# Substitutions in a minibinder against a TcdB-type helical domain

The binder covers a mostly helical surface of the target, a TcdB toxin N-terminal helical domain-containing protein from *Escherichia coli*. This surface combines exposed hydrophobic side chains with lysines, arginine and glutamates. The 94-residue minibinder meets it mainly through its second and third helices and nearby loops.

Target sequence: MSPKDKKLIKILKDEIRTYISLPEKNSRKGIESLKNQASILEKLRADVSPVVQDNISEIISSLHSEYKSLKVEIDKKFM

Starting binder: SRRRLARLKRRTKRRFRRIIRRVRRKRRARGLPPVRVELFSPISPVGQIILLVIQLGRLIFNEGAEDVQEEFGEEVQEFLEEVLDELEEILEED

All structures and outcomes here are model predictions, untested by experiment. Each candidate is compared with the parent sequence, the best design up to that point. Substituted positions always belong to the binder.

## Helices 2 and 3

The first candidate changes Leu87 to Asp, and predicted affinity falls. Leu87, in helix 3, has no steady target contact in the parent, and the candidate cannot be placed reliably on the target. A charge near the target's hydrophobic Ile9 may be costly, as may the loss of a good helix former.

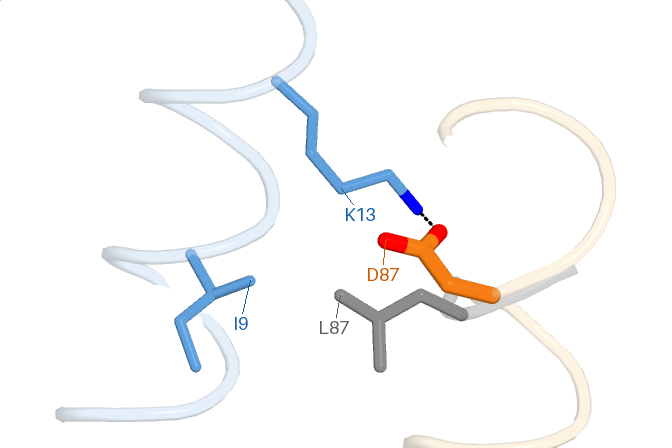
Leu87 to Asp near target Ile9 and Lys13, with the old side chain gray, the new one orange and target residues blue. Only one of the repeated predictions is pictured each time, with dashes for its possible hydrogen bonds; some don't hold up in repeat predictions, and the text doesn't count them.

Changing Ile50 to Val and Ile54 to Trp is expected to reduce affinity. These helix 2 isoleucines rest against target Leu12 and Leu41, respectively, and the new binding mode is uncertain. Valine could leave a gap and tryptophan could crowd the interface, but their effects cannot be separated.

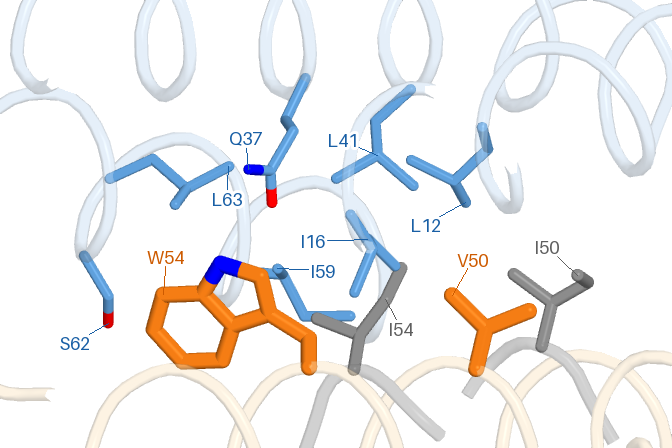
Ile50 to Val and Ile54 to Trp, with target residues including Leu12, Leu41 and Ile59.

With Asp85 to Tyr, predicted binding is weaker. Asp85, in helix 3, forms salt bridges with target Lys13 and Arg17. No dependable pose emerges, plausibly because a neutral ring cannot replace that charge pairing.

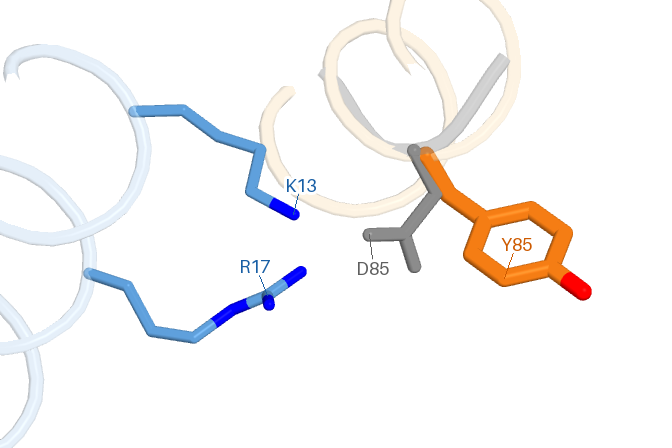
Asp85 to Tyr, laid onto the parent's pose, beside target Lys13 and Arg17.

Leu91 to Tyr is predicted to destabilize the complex. Near the end of helix 3, the leucine nestles against target Met1, Lys6 and Ile9. The tyrosine's contacts are unresolved, but its rigid ring may fit this site poorly.

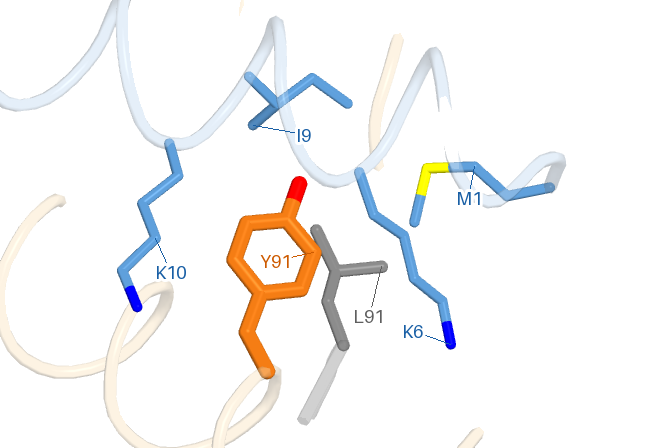
Leu91 to Tyr among target Met1, Lys6, Ile9 and Lys10.

## Around the target's charged residues

Together, Glu38 to Lys, Gly57 to Arg and Glu88 to Val are predicted to boost binding greatly. Loop residue 38 previously placed a negative charge near target Glu58, and lysine turns this repulsion into a salt bridge. In helix 2, Gly57 had no steady contact, whereas arginine lies against target Tyr19 and Ile20 and pairs with target Glu66. Val88, in helix 3, gives up salt bridges to target Lys10 and Lys13 but still lies against both. Binder Glu63 also ceases to sit near the like charge of target Glu73.

Better charge matching is a likely explanation, although no substitution can be credited alone. All three enter the parent sequence.

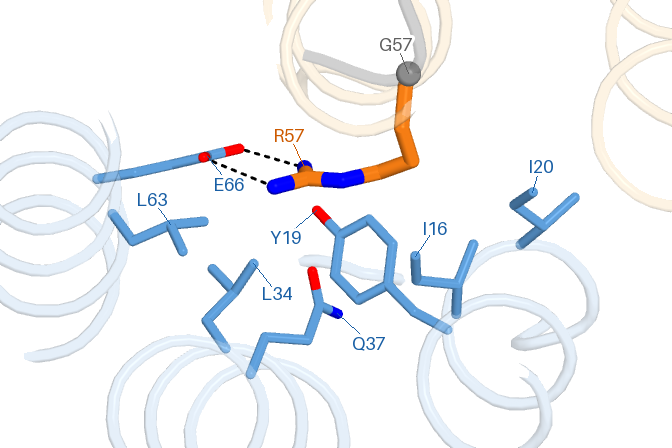
Gly57 to Arg, with target residues including Tyr19, Ile20 and Glu66.

The next candidate combines Lys38 to Arg, Leu51 to Val and Arg57 to Lys, and predicted affinity falls sharply. In the parent, residues 38 and 57 pair with target Glu58 and Glu66, while Leu51 in helix 2 touches target Ile59. The pose becomes unreliable even though both positive charges remain, suggesting that side-chain shape and reach also matter.

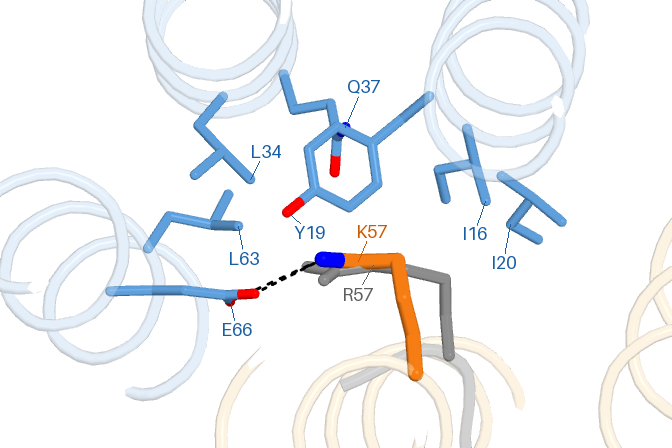
Arg57 to Lys, with target residues including Tyr19, Ile20 and Glu66.

Glu92 to Gln is expected to reduce affinity substantially. Glu92, in helix 3, forms a salt bridge with target Lys10, and the candidate has no well-defined placement. Glutamine is nearly the same size but neutral, which points to the charge as the important feature.

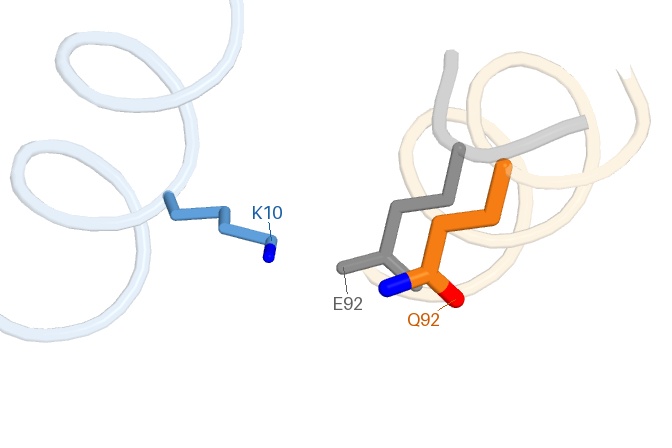
Glu92 to Gln, laid onto the parent's pose, beside target Lys10.

For Asp85 to Pro, predicted binding is much weaker, and the pose is uncertain. Like tyrosine, proline removes the carboxylate that pairs with target Lys13 and Arg17. It also lacks a backbone amide hydrogen and may distort helix 3.

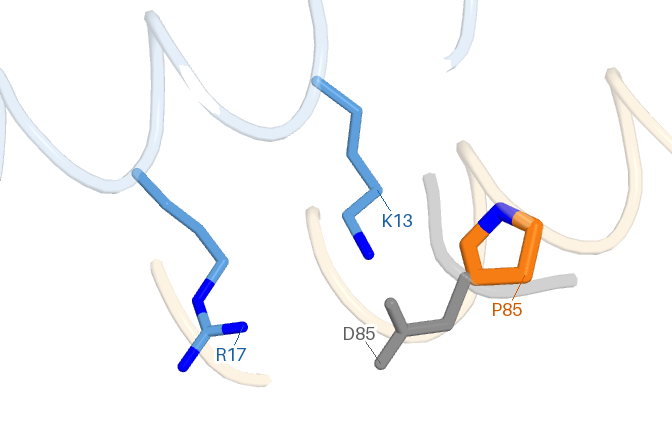
Asp85 to Pro beside target Lys13 and Arg17.

A candidate with Glu63 to Arg, Leu91 to Phe and Glu92 to Leu is predicted to destabilize the complex severely. In the parent, loop residue Glu63 touches target Asn26 and Leu70, and Leu91 supplements its packing with a backbone hydrogen bond to target Lys6. The new contacts cannot be assigned. Losing the charge opposite target Lys10 could be sufficient, judging from Gln92, and another ring at position 91 may add to the cost.

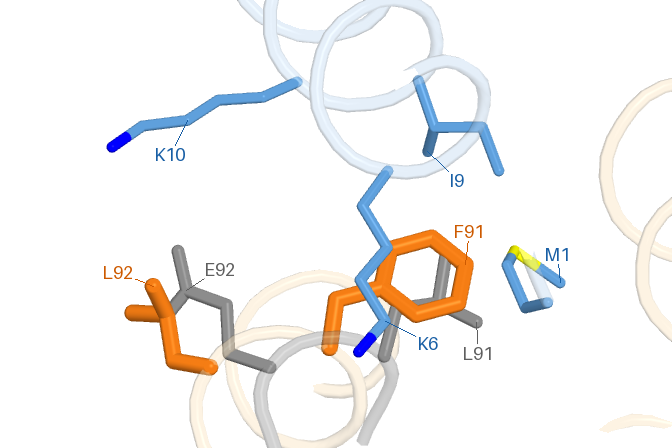
Leu91 to Phe and Glu92 to Leu near target Met1, Lys6, Ile9 and Lys10.

Lys38 to Glu, Glu63 to Asn and Asp85 to Glu are together predicted to diminish binding markedly. No trustworthy pose results. Glu38 presumably restores the repulsion with target Glu58. Asn63 shortens the side chain beside target Asn26 and Leu70, and Glu85 extends the acid facing target Lys13 and Arg17, so either could also contribute.

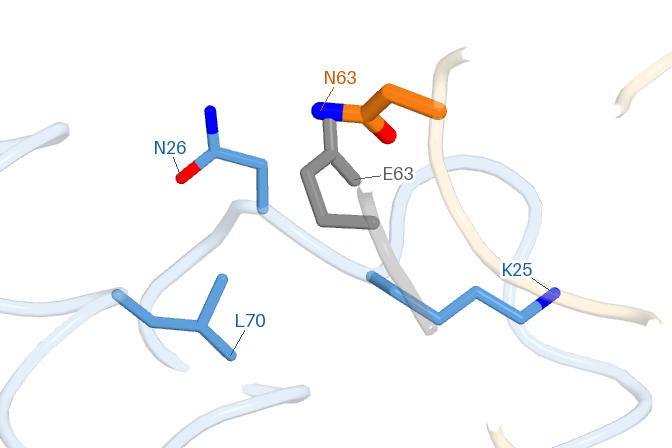
Glu63 to Asn near target Lys25, Asn26 and Leu70.

## Helix faces and adjoining loops

Predicted affinity falls steeply with Ile54 to Trp, Gln77 to Tyr and Asp94 to Trp. In this parent, Ile54 contacts target Ile59, Gln77 in helix 3 contacts target Ile20, and the terminal Asp94 only grazes target Lys6. The three large rings leave the binding mode unresolved. Crowding at position 54 would fit both candidates containing Trp54, though neither isolates it.

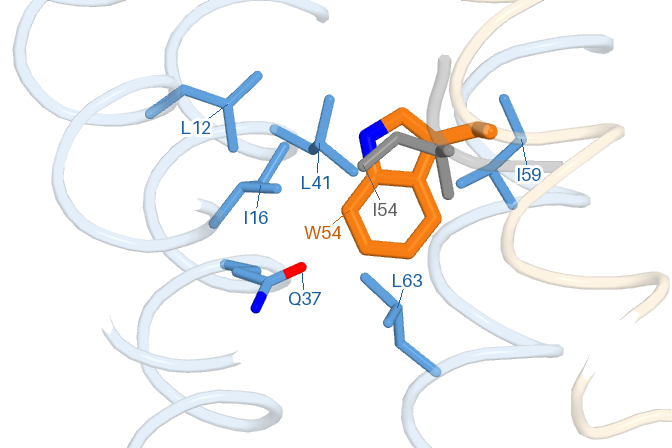
Ile54 to Trp, with target residues including Leu41, Ile59 and Leu63.

Leu87 to Val is expected to reduce affinity greatly. Leu87 now rests on target Ile9, and the valine candidate cannot be positioned reliably. Valine and aspartate are both shorter than leucine and less favorable in helices, so hydrophobicity alone appears insufficient here.

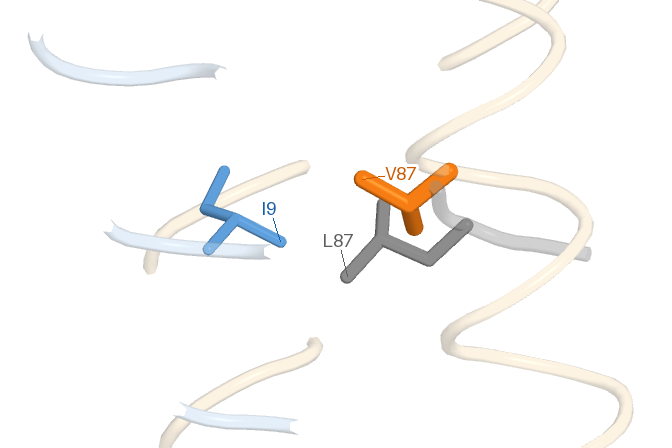
Leu87 to Val beside target Ile9.

With Glu63 to Gly and Glu81 to Gln, predicted binding is stronger. Glu63 lay against target Asn26 and Leu70, whereas glycine only brushes target Tyr19 and Asn26. Gln81, in helix 3, trades a salt bridge to target Arg17 for a marginal contact. These diminished contacts do not explain the gain, although glycine might let the loop relax. Both substitutions are carried forward.

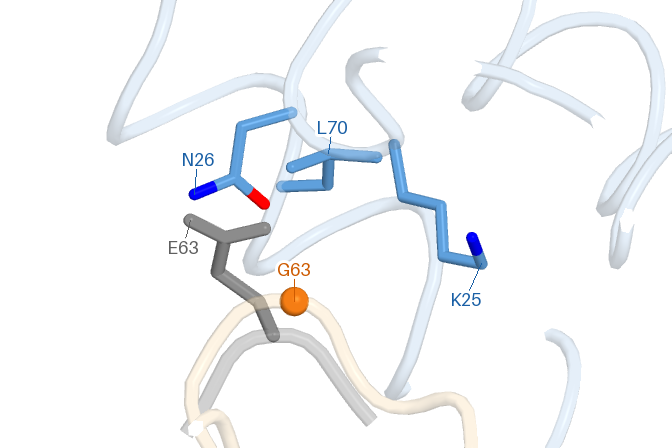
Glu63 to Gly near target Lys25, Asn26 and Leu70.

Combining Lys38 to Met, Asn62 to Leu and Val88 to Ile is predicted to diminish binding strongly. Met38 touches target Asn55 but loses the salt bridge to target Glu58. Loop residue 62 goes from a faint contact with target Glu66 to no steady contact, while Ile88 keeps valine's contacts with target Lys10 and Lys13.

Elsewhere, binder Ile43, Arg57 and Phe61 gain contacts with target Val48, Gln37 and Tyr19, respectively. However, binder Leu51 leaves target Ile59, binder Arg57 leaves target Ile20, and binder Leu91 loses its backbone hydrogen bond. The missing salt bridge and this rearrangement may both contribute.

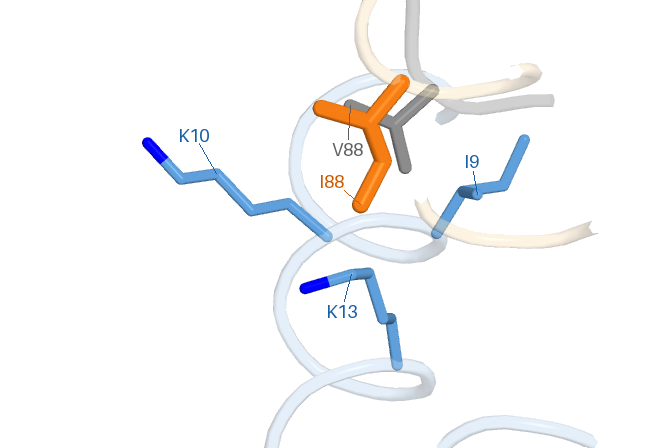
Val88 to Ile beside target Ile9, Lys10 and Lys13.

## Nonpolar patches along the target helices

Leu84 to Ile is predicted to destabilize the complex considerably. Leu84, in helix 3, sits against target Lys13 and Ile16, and its isomer yields no credible pose. Branching next to the backbone probably suits this space or the helix less well.

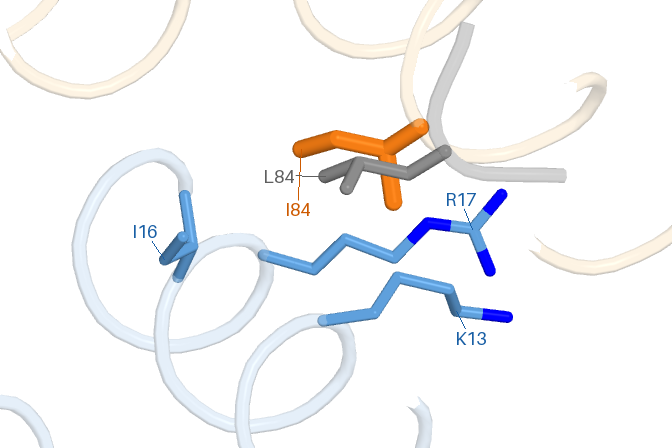
Leu84 to Ile beside target Lys13, Ile16 and Arg17.

Gly47 to Ile is expected to enhance affinity greatly. The helix 2 glycine has no steady contact, whereas isoleucine reaches target Val52 and Ile56. Binder Asn62 also gains a hydrogen bond to target Glu66. The new side chain probably fills an unoccupied hydrophobic space, and it joins the parent sequence.

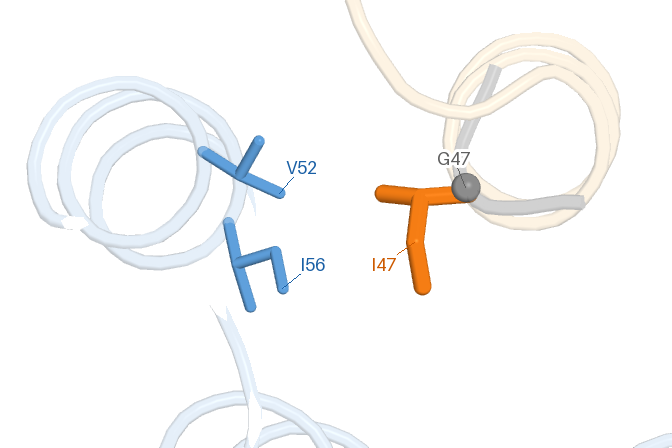
Gly47 to Ile beside target Val52 and Ile56.

With Ile50 to Glu, Leu84 to Val and Leu91 to His, predicted binding is far weaker. In the parent, Ile50 contacts target Ile9, Leu84 contacts target Lys13 and Ile16, and Leu91 contacts target Met1, Lys6 and Ile9. The candidate's pose is uncertain. Each change is a plausible cause: a charge at a nonpolar contact, another branch near the backbone at 84, and another ring at 91.

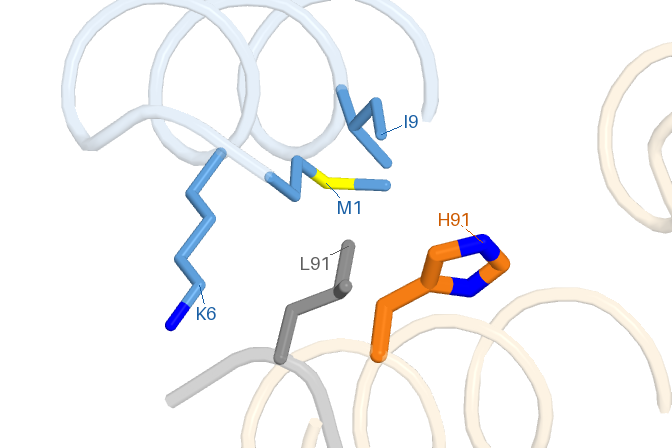
Leu91 to His among target Met1, Lys6 and Ile9.

## What the predictions favor

The best design carries Glu38 to Lys, Gly47 to Ile, Gly57 to Arg, Glu63 to Gly, Glu81 to Gln and Glu88 to Val. Its interface is modelled with confidence, and its predicted binding is far stronger than that of the starting binder.

Final binder: SRRRLARLKRRTKRRFRRIIRRVRRKRRARGLPPVRVKLFSPISPVIQIILLVIQLRRLIFNGGAEDVQEEFGEEVQEFLQEVLDELVEILEED

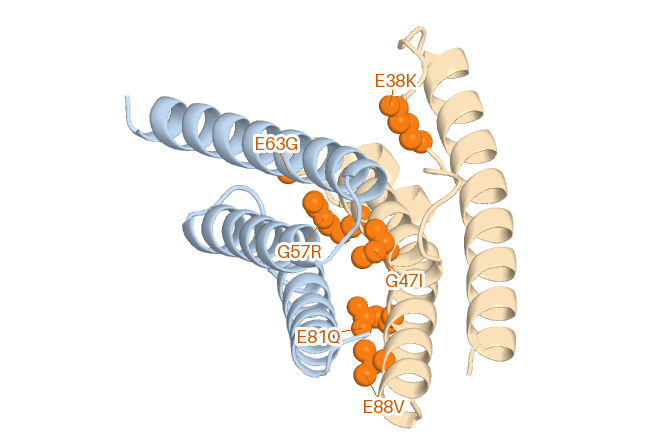
The final complex, with the target pale blue, the binder pale orange and side chains that differ from the start as orange spheres.

The predictions favor closely fitted aliphatic side chains across the interface. On binder helix 2, Ile47 covers target Val52 and Ile56, supported by binder Ile50, Leu51 and Ile54 along the same hydrophobic surface. On binder helix 3, leucines at 84, 87 and 91 cover target Ile16, Ile9 and Met1.

Around this packing, the models favor complementary charges: binder Lys38 and Arg57 opposite target Glu58 and Glu66, and binder Asp85 and Glu92 opposite target Lys13, Arg17 and Lys10. Some salt bridges appear dispensable, since improved candidates give up those at binder positions 81 and 88.

The predictions argue against removing the acids at binder positions 85 and 92, replacing Leu84 or Leu87 with residues branched next to the backbone, and placing a charge at 87 or an aromatic ring at 91. Tryptophan at 54 and an acid at 38 or 50 also look unfavorable, though that evidence comes only from combined substitutions.